# A nanobody against a MoaD/ThiS family protein

The binder covers a largely hydrophobic patch of strands on a MoaD/ThiS family protein from Alphaproteobacteria, along with the edge of a helix and parts of both chain ends. It is a nanobody and makes most of its contacts through its third binding loop, CDR3. Every structure and outcome described here is computed, and none comes from a binding experiment.

Target sequence: MPEQAVAPHPNPLPMLERGTGKGNGSPMAHVTLIGNLRQFTGGVTELDIEAANVRQLFVRLGEKHPALAPHLEKGLAVAIDGQIYQDALLQQIGSDSEVHILPQIAGG

Starting binder: QVQLVESGGGSVQAGGSLRLSCAASGYVDSIDGIAWFRQAPGKGDERVAVIRRSDGATNYADSVKGRFTISQDNAKNTVYLQMNSLKPEDTALYYCASYLEIEGIEFYQNWGQGTQVTVSS

Predicted complex (target, then binder):
Amino acid sequence: MPEQAVAPHPNPLPMLERGTGKGNGSPMAHVTLIGNLRQFTGGVTELDIEAANVRQLFVRLGEKHPALAPHLEKGLAVAIDGQIYQDALLQQIGSDSEVHILPQIAGG
Amino acid sequence: QVQLVESGGGSVQAGGSLRLSCAASGYVDSIDGIAWFRQAPGKGDERVAVIRRSDGATNYADSVKGRFTISQDNAKNTVYLQMNSLKPEDTALYYCASYLEIEGIEFYQNWGQGTQVTVSS
């Protein structure tokens, strides 16, 4: 059986439902790039990014790896602690959350 | 797009049994598997059982091993949770979720609304 990344959200949520990410200052997200996204970072697969939400994460990730930025702007899905969020730029990221950046996935 | 609808919840006395159903519709071939979660009052979520659609492989939380059985009927796009020897501590909202498996990791995308199970002594 595959590994469960982290315990999921307690209730079914709409795409725009906010979580409570809190950290004085800047929560640190532990980011993993999945699949072919690694080719846009020269092979870097894991990095730590200070970000309070998905929008901030994408901006900072693209600043660090400019070749990745156009793909982030197209609206990649992210998994935050195992739960997939699509088109949810305001979704909050908790302190020490595990964040996976997913290549484009079919919507259904 | 995949929609998940649970059914089969209810009230039962300790020692009893219930069978929950998770019916999947929409683009069901896009999912890699289904898991059952529960949320007891005042507690966090627990994944109680998971099944991979392609080969039927399963895993269970220690709290339910030997008592709960997850199964699937892919012709009906339905996953079941057979719950035997129920205890009051099994009282919870039970809900299913579908996952995508990417590089050996489960990522949960679609969530059902849940069905309540209440076990009284």

Numbering runs sequentially along each chain and follows no antibody scheme. All changes are to the binder, and each design is built on and compared with the current lead, initially the starting binder.

## CDR3 between the target's strands and N-terminal tail

The first design changes glycine 104 to asparagine, isoleucine 105 to valine and phenylalanine 107 to tyrosine, and is strongly disfavored by the calculation. No reliable complex emerges. In the current lead, binder Phe107 rests on target Ala79, Ile84, His100 and Leu102, where an added hydroxyl may be costly to bury. Binder Gly104 and Ile105 contact target Glu3 and Ala5, so their replacement could also matter.

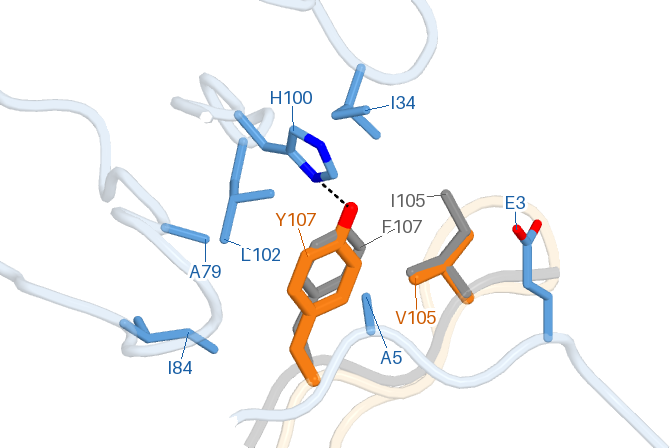
Phenylalanine 107 to tyrosine and isoleucine 105 to valine (old gray, new orange), with target Ala5, Ile84 and His100 (blue). These views use one predicted model apiece and draw its polar contacts as dashes; a bond that most other predictions lack is treated as absent in the text.

Changing alanine 57 to serine, glutamate 103 to aspartate and glutamate 106 to proline gives a predicted loss. Binder Asp103 keeps a hydrogen bond to target Gly35 but loses the Arg38 salt bridge and Ile34 packing, probably because it is shorter. Proline lacks an amide hydrogen, and the backbone bond from position 106 to target Glu3 disappears. In CDR2, Ser57 loses touch with target Met1.

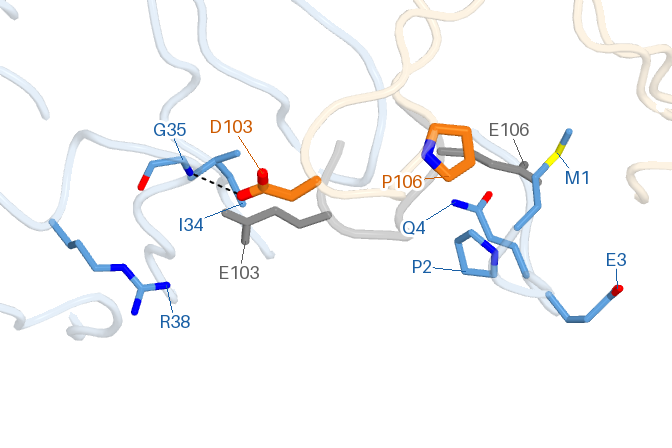
Glutamate 106 to proline and glutamate 103 to aspartate, with target Glu3, Gly35 and Arg38.

Glycine 104 to arginine, tyrosine 108 to tryptophan and glutamine 109 to leucine leave the prediction essentially unchanged, and the current lead stays. Binder Trp108 preserves the backbone hydrogen bonds to target Gly82 and Ile84. Position 104 gives up its bond to target Glu3, which new bonds to target Gln83 may offset.

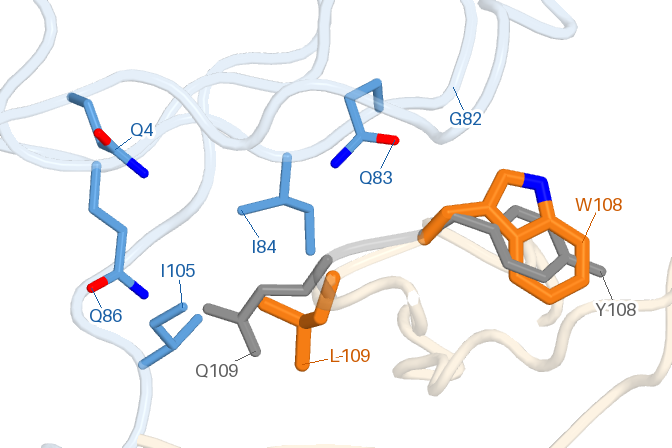
Tyrosine 108 to tryptophan and glutamine 109 to leucine, beside target Gly82, Gln83 and Ile84.

A design with tyrosine 99 to glutamate, phenylalanine 107 to tryptophan and tyrosine 108 to serine shows a large predicted loss. Its placement is uncertain. Glutamate removes a ring that lies against target Pro2, and tryptophan may be too bulky for the site that holds binder Phe107.

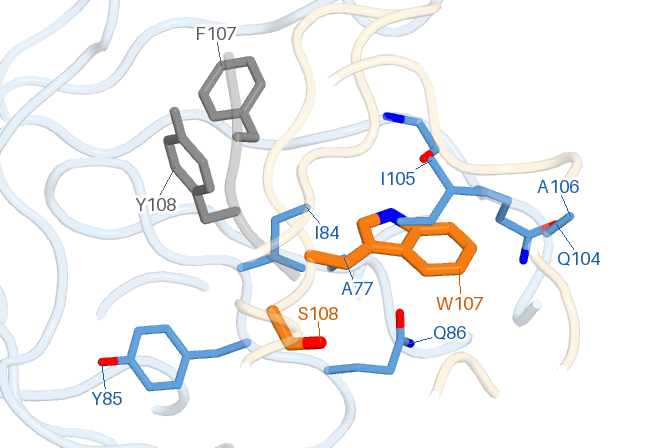
Phenylalanine 107 to tryptophan and tyrosine 108 to serine, overlaid on the earlier pose near target Ile84 and Tyr85.

Leucine 100 to serine, isoleucine 105 to methionine and glutamate 106 to aspartate are strongly disfavored, with no dependable binding geometry. Binder Leu100 covers target Ile84 in the current lead, a hydrophobic contact that a small polar serine probably cannot replace.

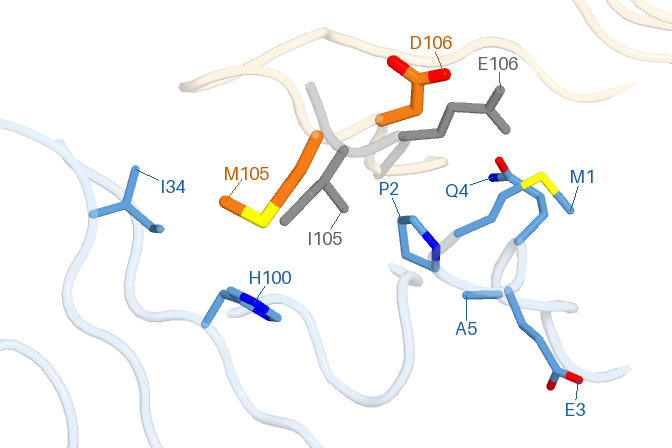
Glutamate 106 to aspartate and isoleucine 105 to methionine, with target Pro2, Gln4 and Ala5.

Combining leucine 100 to proline, glutamate 103 to aspartate and tyrosine 108 to valine brings a large predicted loss. The complex is poorly defined. Proline may distort CDR3 beside target Ile84, while the shorter acid may again fall short of target Arg38.

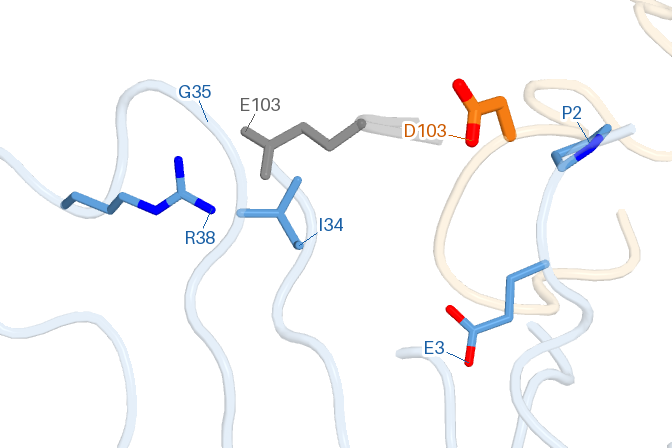
Glutamate 103 to aspartate, superimposed on the earlier pose with target Ile34, Gly35 and Arg38.

With serine 30 to arginine, leucine 100 to phenylalanine and glycine 104 to proline, the design is heavily disfavored and has no trustworthy placement. Ser30 in CDR1 has no consistent contact to lose. Binder Gly104 bonds to the backbone of target Glu3, and rigid proline may disrupt the loop there, although no change is isolated.

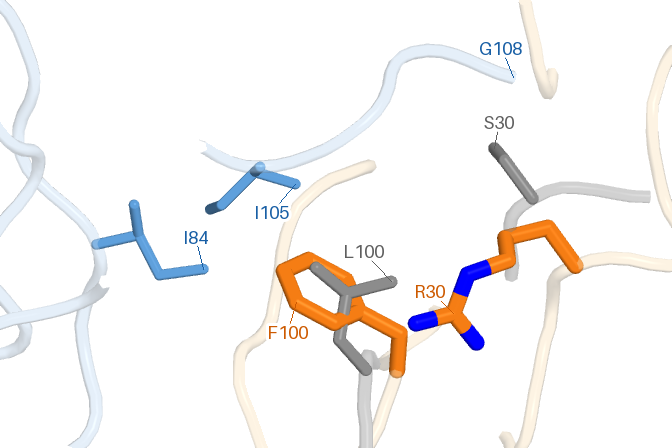
Leucine 100 to phenylalanine and serine 30 to arginine, near target Ile84, Ile105 and Gly108.

## The hydrophobic face and the target's C-terminal segment

Isoleucine 102 to phenylalanine, glutamate 106 to leucine and glutamine 109 to alanine are favored by the calculation, and this design becomes the current lead. Binder Phe102 keeps target Ile34 and Leu102 and also reaches Pro103, plausibly burying more nonpolar surface. The binder shifts: its Leu100 meets target Ile105, and its Tyr108, Ala109 and Trp111 form hydrogen bonds to target Gln83. Together these apparently outweigh the contacts that position 106 loses with the target's N-terminal tail.

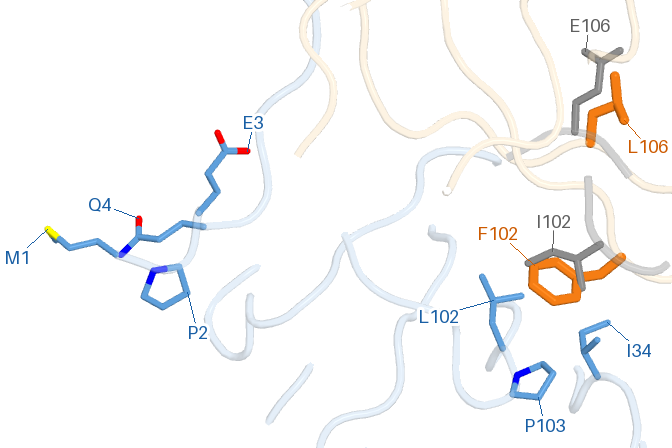
Isoleucine 102 to phenylalanine and glutamate 106 to leucine, with target Pro2, Ile34, Leu102 and Pro103.

Alanine 57 to serine, phenylalanine 102 to isoleucine and alanine 109 to methionine produce a predicted loss. Binder Ile102 retains only target Leu102, losing Ile34 and Pro103, and position 57 has no lasting contact in either design. Added contacts, including binder Met109 against target Ile84, do not compensate, which suggests that the ring at 102 is useful.

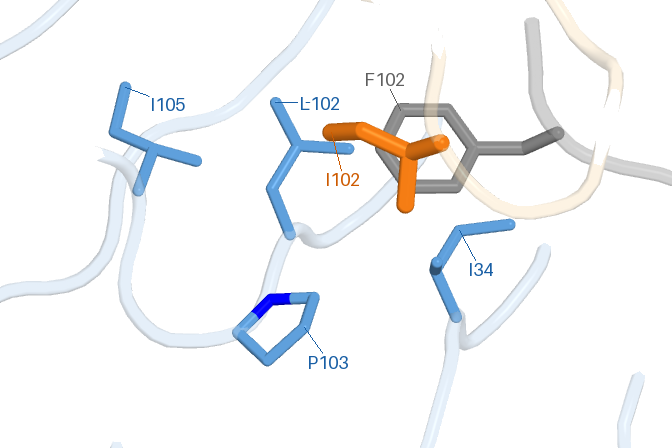
Phenylalanine 102 to isoleucine, among target Ile34, Leu102, Pro103 and Ile105.

Leucine 100 to proline, glutamate 103 to aspartate and tyrosine 108 to valine, now applied to the current lead, are again strongly disfavored. No clear arrangement results. Binder Leu100 now spans target Ile84 and Ile105, so proline puts more packing at risk.

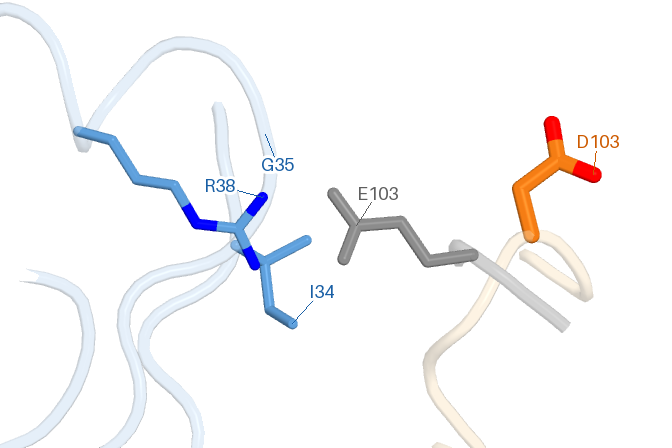
Glutamate 103 to aspartate, laid over the earlier pose beside target Ile34, Gly35 and Arg38.

Changing tyrosine 27 to phenylalanine, leucine 100 to methionine and phenylalanine 107 to isoleucine causes a large predicted loss and leaves the complex unresolved. All the new residues are nonpolar, so hydrophobicity alone seems insufficient. Branched isoleucine may fit poorly where a flat ring lies against target Ile84 and His100.

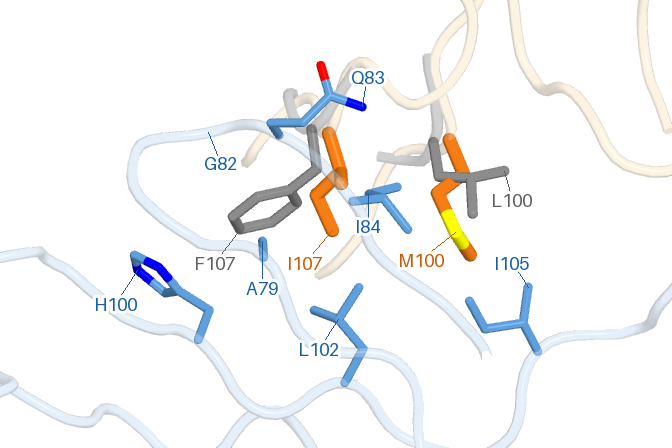
Phenylalanine 107 to isoleucine and leucine 100 to methionine, overlaid on the earlier pose with target Ile84, His100 and Ile105.

Changing tyrosine 27 to lysine, leucine 100 to phenylalanine and tyrosine 108 to threonine yields a predicted gain, and all three carry forward into the current lead. Binder Phe100 covers target Ile84 and Ile105 with a broader side chain. Binder Thr108 keeps the backbone pairing, and its hydroxyl, close to the main chain, adds hydrogen bonds to target Gly82 and Gln83. Either could account for the gain. Binder Lys27 loses target Gly108 and only grazes Gly107.

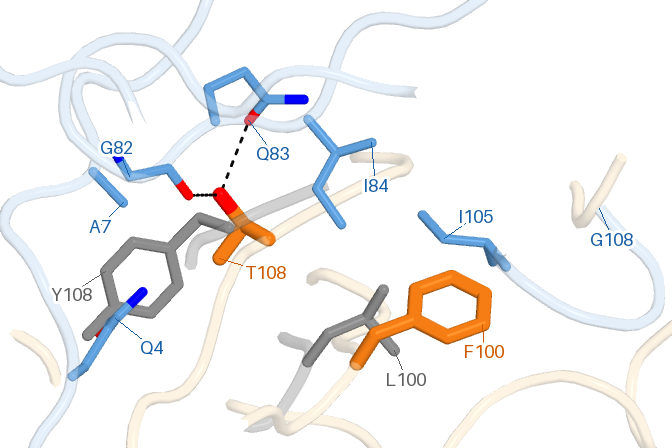
Tyrosine 108 to threonine and leucine 100 to phenylalanine, with target Gly82, Gln83, Ile84 and Ile105.

## The strand edge around target Gln83

Isoleucine 105 to arginine, threonine 108 to glycine and alanine 109 to tyrosine are sharply disfavored. The binder docks differently: its Tyr109 occupies the patch formerly under its Phe107, and its Arg105 bonds to target Lys74, Gly75 and Gln104. Position 108 abandons target Gly82 and Ile84 for Pro103, and the new contacts seem a poor substitute for that pairing.

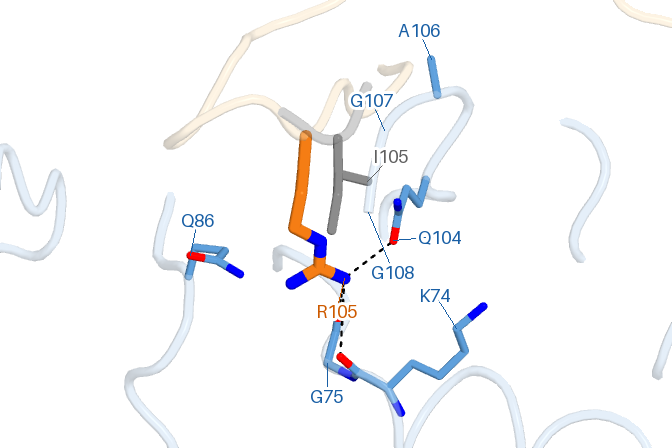
Isoleucine 105 to arginine, with the old binder overlaid on the new pose near target Lys74, Gly75 and Gln104.

For phenylalanine 100 to proline, leucine 106 to proline and threonine 108 to valine, the predicted loss is large and the docking ambiguous. Valine resembles threonine in shape but lacks the hydroxyl that bonds to target Gly82 and Gln83. The prolines remove a ring from target Ile84 and may strain the loop.

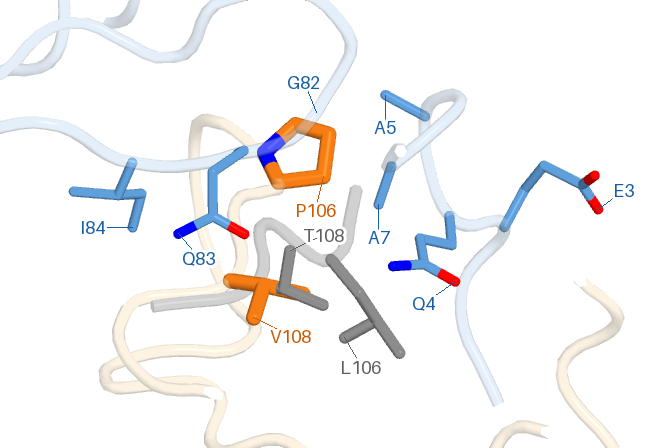
Leucine 106 to proline and threonine 108 to valine, set on the earlier pose with target Glu3, Gly82 and Gln83.

Serine 30 to tryptophan, glycine 104 to threonine and threonine 108 to leucine are strongly disfavored by the calculation, which settles on no reliable structure. Leucine also forfeits the hydroxyl, and the other changes may crowd target Gly107 and Glu3.

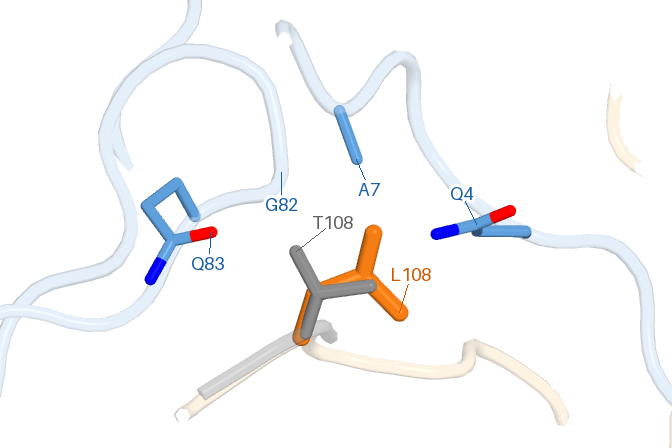
Threonine 108 to leucine, superimposed on the earlier pose beside target Gly82 and Gln83.

## The central patch and its rim

Asparagine 59 to glutamine, glutamate 101 to aspartate and phenylalanine 107 to histidine give a large predicted loss without an interpretable complex. Histidine is smaller and more polar than phenylalanine and may suit target Ala79, Ile84 and Leu102 less well. The other changes alter side chains that touch target Met1 and Pro2.

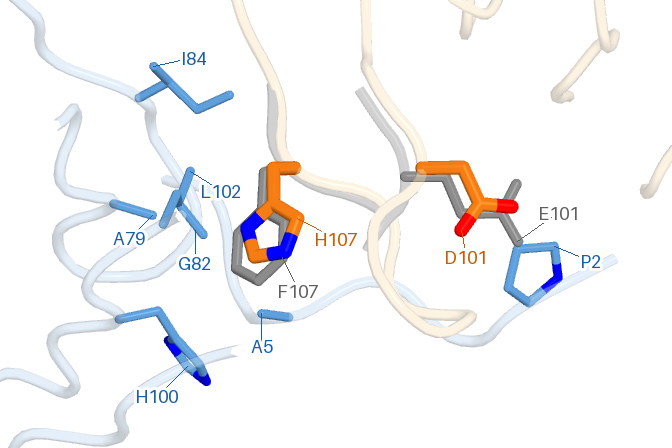
Phenylalanine 107 to histidine and glutamate 101 to aspartate, overlaid on the earlier pose with target Pro2, Ile84 and Leu102.

A design carrying threonine 58 to alanine, glutamate 103 to phenylalanine and glycine 104 to lysine is heavily disfavored and cannot be placed reliably. Binder Thr58 only brushes target Met1. A likelier cause is removal of the acid paired with target Arg38, perhaps worsened by a new positive charge nearby.

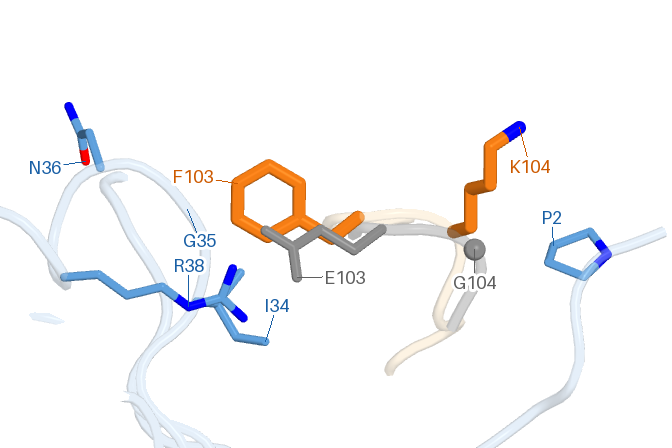
Glutamate 103 to phenylalanine and glycine 104 to lysine, laid over the earlier pose near target Ile34 and Arg38.

Glutamate 101 to leucine, phenylalanine 102 to histidine and leucine 106 to phenylalanine result in a large predicted loss. Binder His102 still touches target Ile34, Leu102 and Ile105 but misses Pro103, and its polar ring may be unfavorable among them. Binder positions 101 and 106 both release target Pro2, and binder Asn59 leaves target Met1.

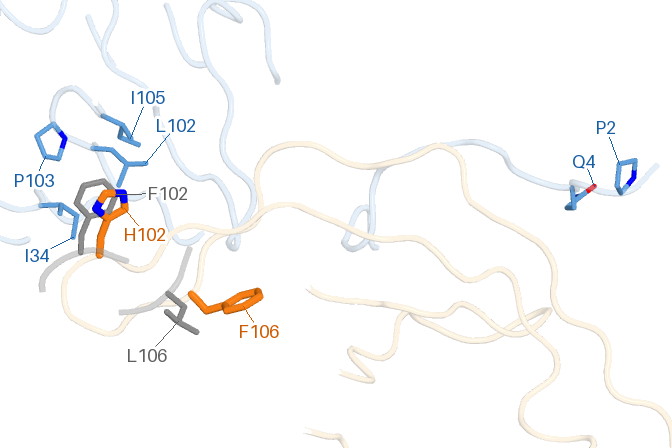
Phenylalanine 102 to histidine and leucine 106 to phenylalanine, with target Pro2, Ile34, Leu102 and Pro103.

Threonine 58 to valine, glutamate 101 to aspartate and phenylalanine 107 to lysine are strongly disfavored, and no credible complex is obtained. Lysine would bring a charge onto the nonpolar surface around target Ile84 and Leu102, probably a greater penalty than the changes beside target Met1 and Pro2.

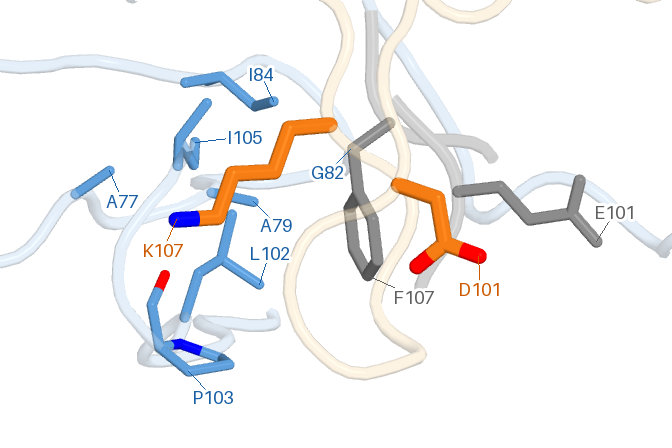
Phenylalanine 107 to lysine and glutamate 101 to aspartate, set on the earlier pose with target Ala79, Ile84 and Leu102.

## The interface as a whole

The best design differs from the start at binder Lys27, Phe100, Phe102, Leu106, Thr108 and Ala109. It shows a large predicted gain over the starting binder, and its interface is modelled with confidence.

Final binder: QVQLVESGGGSVQAGGSLRLSCAASGKVDSIDGIAWFRQAPGKGDERVAVIRRSDGATNYADSVKGRFTISQDNAKNTVYLQMNSLKPEDTALYYCASYFEFEGILFTANWGQGTQVTVSS

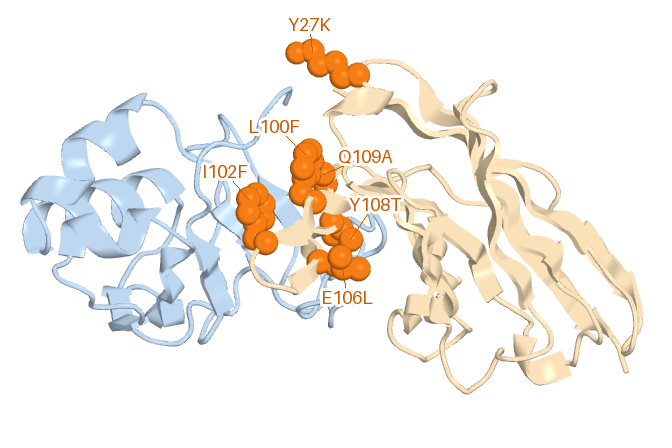
The whole final complex, with the target pale blue, the binder pale orange and the changed side chains as orange spheres.

The predictions favor a CDR3 that lays nonpolar rings across the target's hydrophobic face: binder Phe107 on target Ala79, Ile84, His100 and Leu102; binder Phe102 on target Ile34, Leu102, Pro103 and Ile105; and binder Phe100 on target Ile84 and Ile105. At the margins, they favor a glutamate at binder 103, long enough to reach target Arg38, and backbone pairing from binder 108 to target Gly82 and Ile84. Tyrosine and tryptophan support that pairing, while threonine adds hydrogen bonds of its own. Contacts with the target's N-terminal tail appear more negotiable.

The predictions disfavor designs that put proline into CDR3, replace binder Phe107, shorten or remove the acid at 103, or place polar side chains at 100 or 102. Because every design combines several changes, each of these single-position preferences remains an inference.